Shaping a nanobody against a Bacteroidales N-acetyltransferase

The target is an N-acetyltransferase from Bacteroidales, possibly a single domain of the protein, and the binder is a 126-residue nanobody. All structures and outcomes here are model predictions, and experiments might show different binding effects.

Target sequence: MAEKEYKDSASRDGYIITLYTDNSSKIERLFIQRDTRKELEKIWRENSNGEPIPPTCSNTQYLGKKILDTFCNGERKGVIGDYEITREPNNSISLIRTYGKGNGMQGLRECAAHFGFEIDPKWNNRQIAPNLIKFIHKLDKADKDAKE

Starting nanobody: QVQLVESGGGLVQAGGSLRLSCAVSGRTSSVPFVGWFRQAPGKEREFVATIDRSGSLILYADSVKGRFTISRDTAKNMVFLQMNSLKIEDTALYYCAVPREISLRALRDEDGYGYWGQGTQVTVSS

Predicted structure:
Amino acid sequence: MAEKEYKDSASRDGYIITLYTDNSSKIERLFIQRDTRKELEKIWRENSNGEPIPPTCSNTQYLGKKILDTFCNGERKGVIGDYEITREPNNSISLIRTYGKGNGMQGLRECAAHFGFEIDPKWNNRQIAPNLIKFIHKLDKADKDAKE
Amino acid sequence: QVQLVESGGGLVQAGGSLRLSCAVSGRTSSVPFVGWFRQAPGKEREFVATIDRSGSLILYADSVKGRFTISRDTAKNMVFLQMNSLKIEDTALYYCAVPREISLRALRDEDGYGYWGQGTQVTVSS
């Protein structure tokens, strides 16, 4: 079976929204800097059965390594739920979330809130994604126009 | 149905600079991402850089970060790779490519790209 074809996509501030020809959508997020640490703390809280973050995990690199050691058998790349955590050769932590089934609406709402996009409360994922993509394209065009 | 044509390759001394161009054409005039990959003789093709439609999301391979700059002129459907401080190990055939599937995991992976140019040779001499 051939993979779905995308018909539109928008990306900004680490978010990527993809719209497919069958009108389904996908949303992903690449976390940056302080957002990475915050999200790693959330991953720890959700998977650690109430254990506090170890005091030795004082920075993002230590916490990311601890999560991989604890939940991913010490691999340099691990998957926990929707997240993929990678310990790069330079020891920095890359964190990606691909919002899966049941979390797509959450991802679109988080993205909309980040950009100040107002969602009609009656919309489902099929209605939110195309409009949010259009909104992000308008933000990108506005940035481009301001620089010219 | 996307066509990609690379240009700007050549011979350059170590420490020098070179600018590669990728012309993108086809039914979709503004593709969401364009990536650069390279393949040295006897090695696997490796990720170099990728850029989205607006330039708001840019990814580099660690080996080129700080030395290479990817940029895009969407109005002209052109993507560029400015390569500075070139090293002998940068010698390779450089390809531009467009993803088959839009996925953060796949943007650094050649398997995520479905449309490829023929490549342009960059040779760095001592």

Residues are numbered sequentially along each chain, not by an antibody scheme. The starting design sits mostly on the target's strands. In CDR3, I102 rests against target Y6 and T18, while L104 lies among target I16, E28, L30 and I96. Their backbones hydrogen-bond to target K26 and E28 respectively, and nanobody R100 and R105 form salt bridges with target E3 and E84.

In CDR2, D52 hydrogen-bonds to target S11, and R53 and S56 to the backbone of target S9 and S11 respectively. Nanobody S54 meets target D140 on a helix, L57 touches target I16, and P32 in CDR1 covers target Y6 and S9. This design is the current lead until a step improves on it.

1. The swap S103T, in CDR3, is favored by the calculation and becomes the current lead. Serine only grazes target K26 and E28, whereas threonine settles against K26. It keeps the hydroxyl and adds a methyl group, which plausibly suits the hydrocarbon stem of the lysine. Nearby, the backbone hydrogen bond of nanobody I102 moves from target K26 to T18. I102 also gains contact with target S9 as P32 loses it, and L57 reaches target G14.

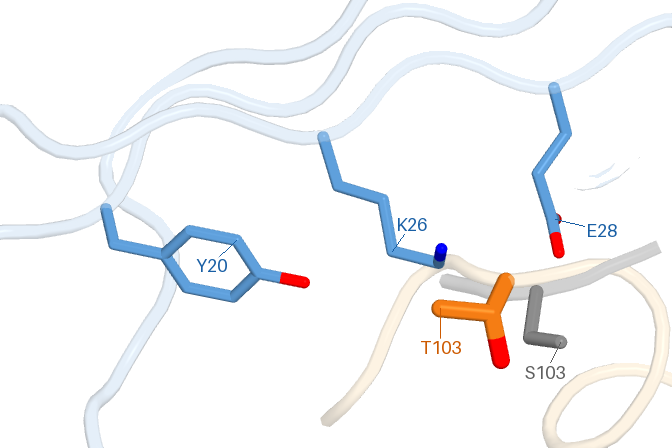
S103T beside target Y20, K26 and E28, with the old side chain gray, the new one orange and target residues blue. Dashes in these pictures mark polar contacts in a single prediction; some don't hold up in repeat predictions, and the text doesn't count them.

2. Together, the CDR3 swaps I102K and L104F are strongly disfavored. Beforehand, I102 lies against target Y6, S9 and T18, and L104 occupies the largely hydrophobic patch around target I16, L30 and I96. Afterward, the model cannot place the nanobody reliably. A charged lysine could be costly in a close-packed site, and a ring needs more room than leucine, but this step cannot separate the two.

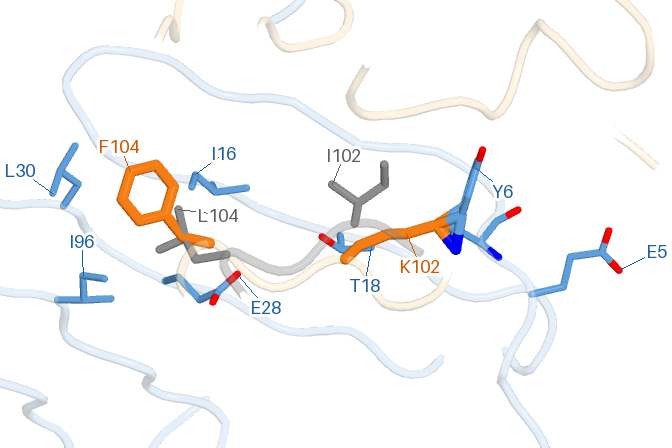
I102K and L104F with target residues including Y6, I16, T18, L30 and I96.

3. The calculation disfavors I102V on its own, so isoleucine stays. Valine touches the same target residues, Y6, S9 and T18, and keeps the backbone hydrogen bond to T18. The contacts therefore do not explain the result, though a side chain one carbon shorter may fill the space less snugly.

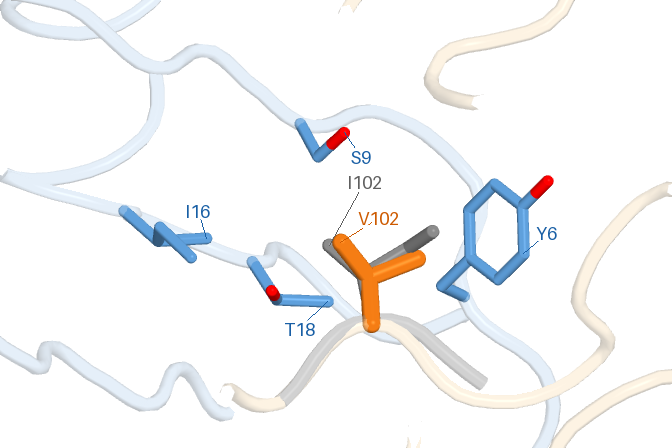
I102V among target Y6, S9, I16 and T18.

4. P99F, in CDR3, is heavily disfavored and is dropped. The proline's backbone hydrogen-bonds to target Y6, while the phenylalanine variant has no dependable placement on the target. Proline restricts backbone geometry, so replacing it with a bulky aromatic residue may disturb the shape of the loop.

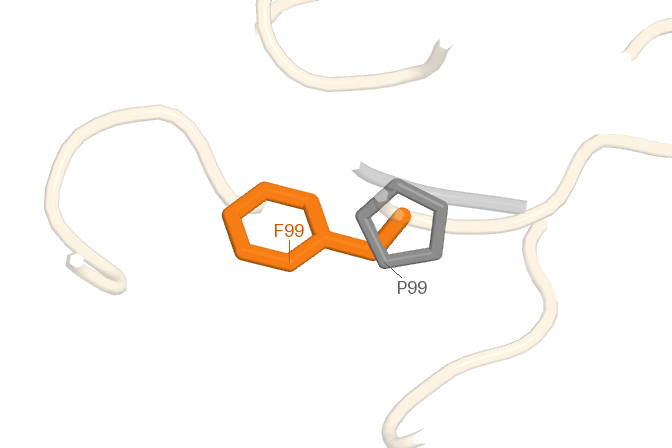
P99F laid onto the earlier design's pose, with no target residue close enough to draw.

5. Pairing E101D with R108Y, both in CDR3, is disfavored, and the current lead stands. E101 only brushes target Y6 and Y20, but aspartate lies against Y20, hydrogen-bonds to it and forms a salt bridge with target K26. Y108 makes no lasting contact where arginine skimmed target I96. Nanobody I102 and T103 gain hydrogen bonds to K26, yet T103 no longer nestles against it, and P99 loses its bond to target Y6. New polar contacts do not guarantee a better design, and either swap could be responsible.

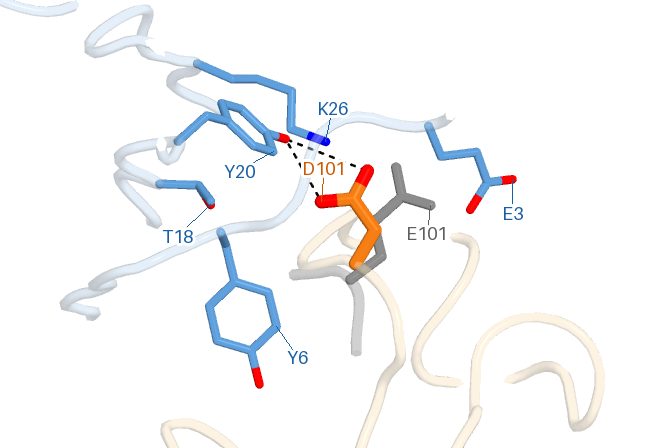
E101D near target E3, Y6, T18, Y20 and K26.

6. P32V in CDR1 and L59M in CDR2 are together disfavored by a wide margin. Valine gives up the proline's contact with target Y6 and only grazes S9 and S11, while methionine loses leucine's faint touch on target L30. Nanobody F33 gains contact with target S11 and I16, but R53 and P99 lose their hydrogen bonds to target S9 and Y6, and I102 slips off target T18. Changes across all three loops suggest that the nanobody sits differently, though neither swap can be singled out.

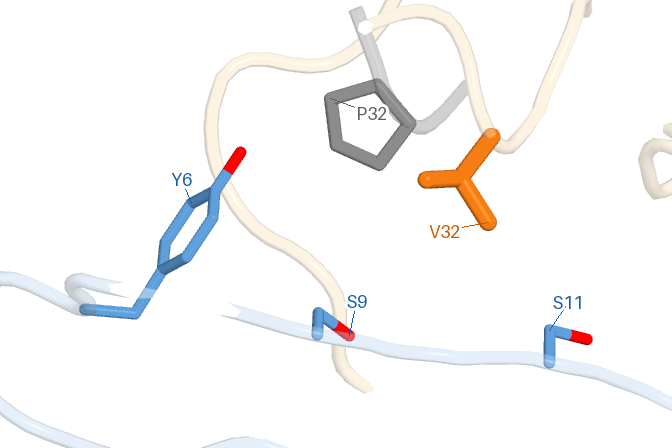
P32V beside target Y6, S9 and S11.

7. The calculation strongly disfavors F33R, in CDR1, combined with I102V. In the current lead, F33 lightly touches target S11 and I16, and I102 rests on target Y6, S9 and T18. The variant yields no trustworthy complex. Since I102V alone kept its contacts in step 3, the likelier cause of the larger drop is adding arginine, a charged residue beside a hydrophobic part of the target.

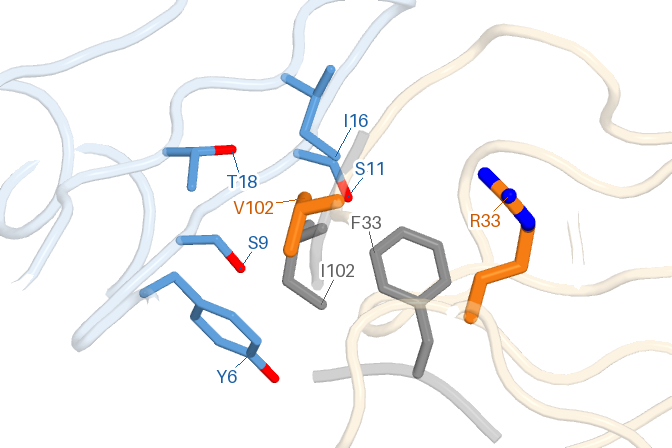
F33R and I102V with target Y6, S9, S11, I16 and T18.

8. P32D in CDR1 with R108N in CDR3 is also heavily disfavored. Before the swaps, P32 leans on target Y6 and R108 skims target I96; after them, the binding position is uncertain. Aspartate is a poor substitute for a nonpolar ring beside a tyrosine. Both variants that remove P32 fare badly, which hints that it matters, but each carries a second swap.

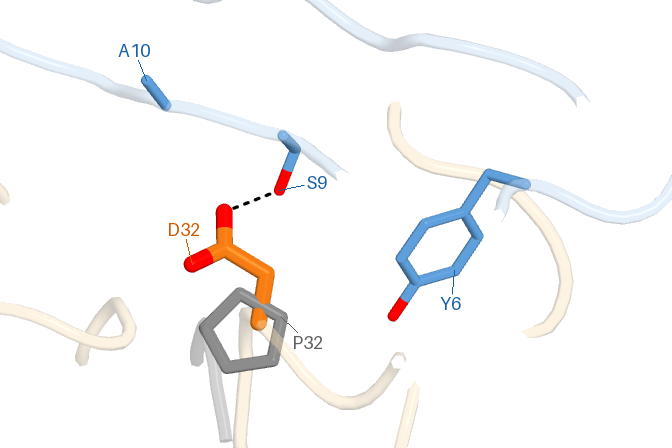
P32D near target Y6, S9 and A10.

9. I102V together with L104F is favored, and both swaps enter the current lead. Phenylalanine keeps leucine's contacts with target I16, E28, L30 and I96, along with the backbone hydrogen bond to E28, and extends to target R29. Valine still meets target Y6 and S9, and its backbone still bonds to T18, though its packing there is lost. Nanobody F33 closes onto target I16 and R108 forms a salt bridge with target E84, while R108 also nears the like-charged target K77 and P99 loses its bond to Y6. Because I102V alone was disfavored, the ring probably supplies the gain, perhaps helped by a smaller neighbor. This also makes lysine the likelier problem in step 2.

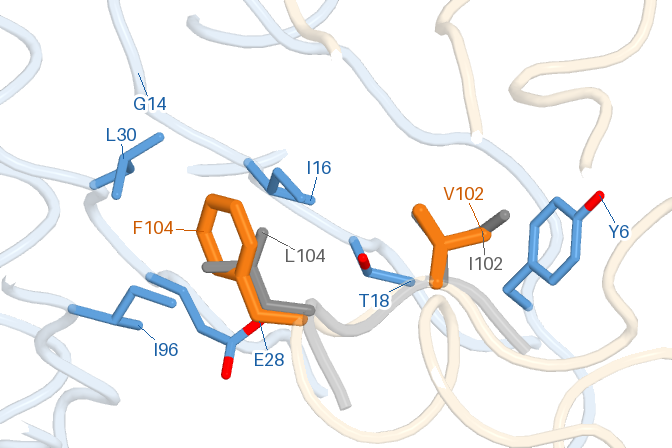
I102V and L104F with target residues including Y6, I16, T18, E28, L30 and I96.

10. The calculation favors S54T, in CDR2, and it is carried forward. In the design from step 9, S54 no longer has a consistent contact with the target. Threonine rests against target D140, restoring a contact seen at the start. Its extra methyl group probably helps fill the gap to the helix while the residue stays polar enough to sit beside an acid.

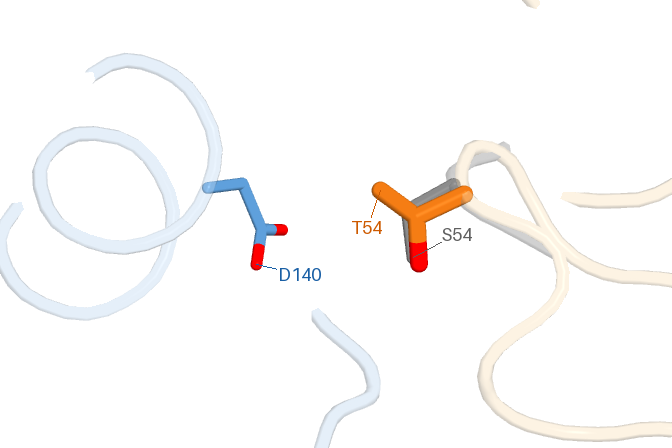
S54T beside target D140.

11. Reversing an earlier swap with F104L is disfavored, so phenylalanine remains. Leucine holds target I16, E28, L30 and I96 but does not reach R29. Nanobody S56 gains a hydrogen bond to the backbone of target S11, yet F33 leaves target I16, V102 leaves target S9, and R108 loses its salt bridge to target E84. This single swap isolates the ring's contribution and suggests that it also steadies surrounding contacts.

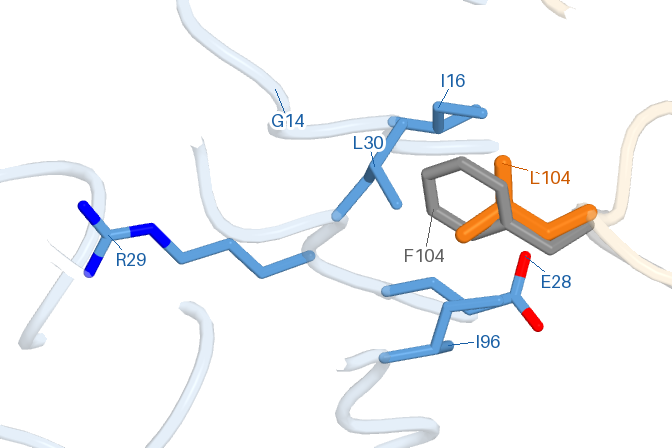
F104L among target G14, I16, E28, R29, L30 and I96.

12. D52G in CDR2 plus V102G in CDR3 is disfavored by a large margin. The swaps remove the side chain that hydrogen-bonds to target S11 and the one that rests on target Y6 and S9, and the model finds no convincing way to dock the result. Glycine also makes loops more flexible. Either swap, or both, could account for the drop.

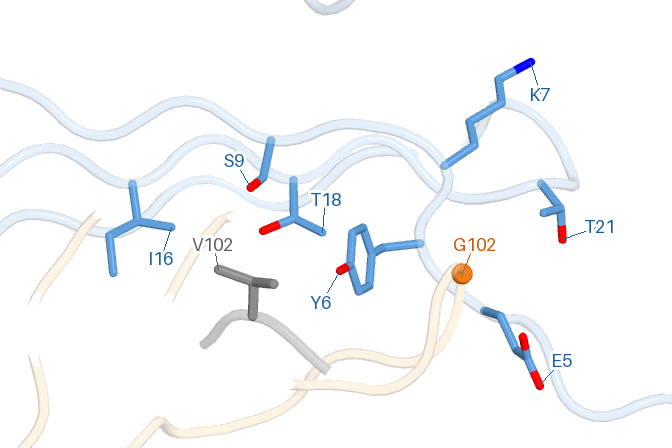
V102G laid onto the earlier design's pose, near target residues including Y6, S9, I16 and T18.

13. D52E is strongly disfavored, leaving the current lead in place. Glutamate has the same charge as aspartate and still hydrogen-bonds to target S11. However, neighboring R53 loses its bond to the backbone of target S9, and nanobody F33 comes away from target I16. The longer side chain may reach S11 only by displacing its surroundings.

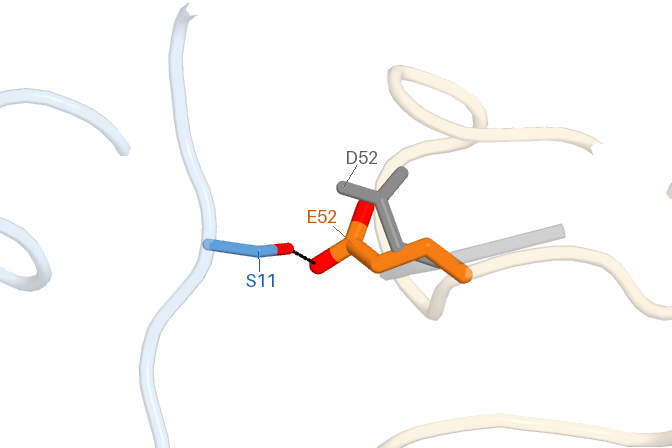
D52E beside target S11.

14. With S56D, in CDR2, the calculation shows no real preference, and serine is kept. Serine lightly touches target S11 and R12. Aspartate hydrogen-bonds to the backbone of target D13, but also brings its negative charge close to that acidic residue. The new bond and the repulsion may roughly cancel.

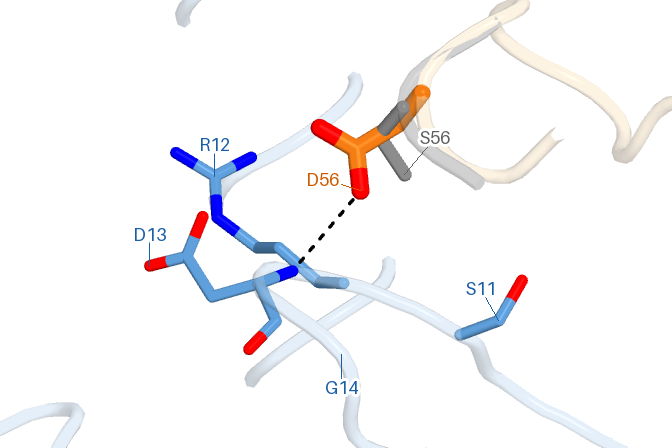
S56D near target S11, R12, D13 and G14.

15. F104I is disfavored and is not adopted. Isoleucine keeps target I16, E28 and I96 and the backbone bond to E28, but misses R29 and L30. Nanobody V102 trades its hydrogen bond to target T18 for packing there. As with leucine in step 11, F33 loses target I16 and R108 loses target E84. Being hydrophobic seems insufficient here, as neither smaller side chain spans the patch as the ring does.

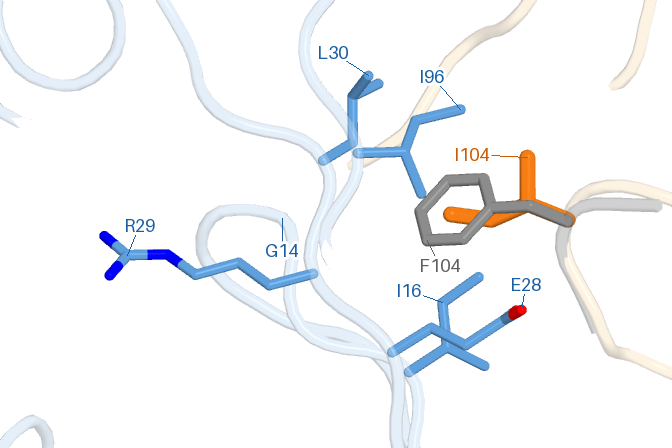
F104I among target G14, I16, E28, R29, L30 and I96.

16. The calculation heavily disfavors D52S, so aspartate stays. Serine merely grazes target S11, without the hydrogen bond. Nanobody R53 again loses its bond to the backbone of target S9, and now forms a salt bridge with target D140. Taken with step 13, this suggests that aspartate's particular length and charge both engage S11 and keep R53 in position.

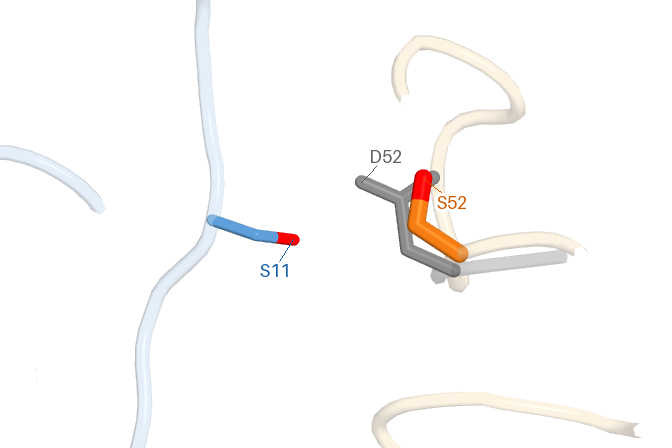
D52S beside target S11.

The best design overall comes from step 10 and carries S54T, I102V, S103T and L104F. The calculation strongly favors it over the start, and its interface is predicted with confidence.

Final nanobody: QVQLVESGGGLVQAGGSLRLSCAVSGRTSSVPFVGWFRQAPGKEREFVATIDRTGSLILYADSVKGRFTISRDTAKNMVFLQMNSLKIEDTALYYCAVPREVTFRALRDEDGYGYWGQGTQVTVSS

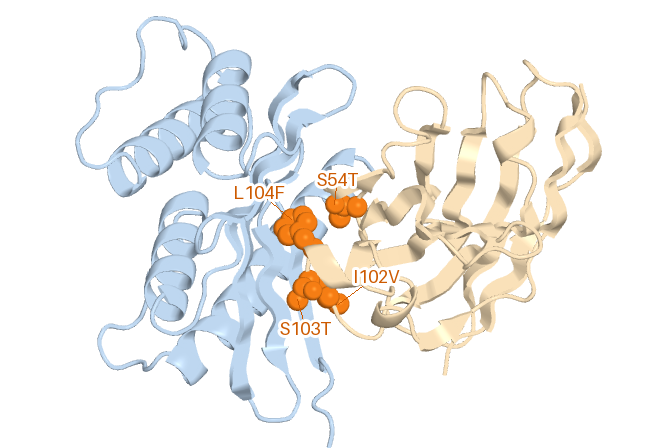
The whole final complex, with the target pale blue, the nanobody pale orange and side chains that differ from the start as orange spheres.

The predictions favor a binder that covers the target's strands with closely fitted CDR3 side chains. At nanobody position 104, phenylalanine is preferred to leucine or isoleucine, spanning target I16, E28, R29, L30 and I96. Position 102 suits a branched hydrophobic residue against target Y6 and S9, with valine favored only in a design that also has F104. The backbone at these positions hydrogen-bonds to target E28 and T18. Threonine is preferred to serine at 103, against target K26, and at 54, against target D140.

The predictions also favor keeping aspartate at nanobody position 52, bonded to target S11, with R53 reaching the backbone of target S9. P99 is best retained, and probably P32 and F33 too. The final model adds salt bridges from nanobody D62, K65 and R108 to target R76, E88 and E84 respectively, though no step tests them in isolation.

The clearest things to avoid are glutamate or serine at 52 and phenylalanine at 99. Charged residues at 32, 33 or 102 and glycine at 52 or 102 also look risky, but appear only in paired swaps. Against this target, a new hydrogen bond or salt bridge does not by itself improve a design, and the calculation tends to favor side chains that fill the available space while preserving the main contacts around them.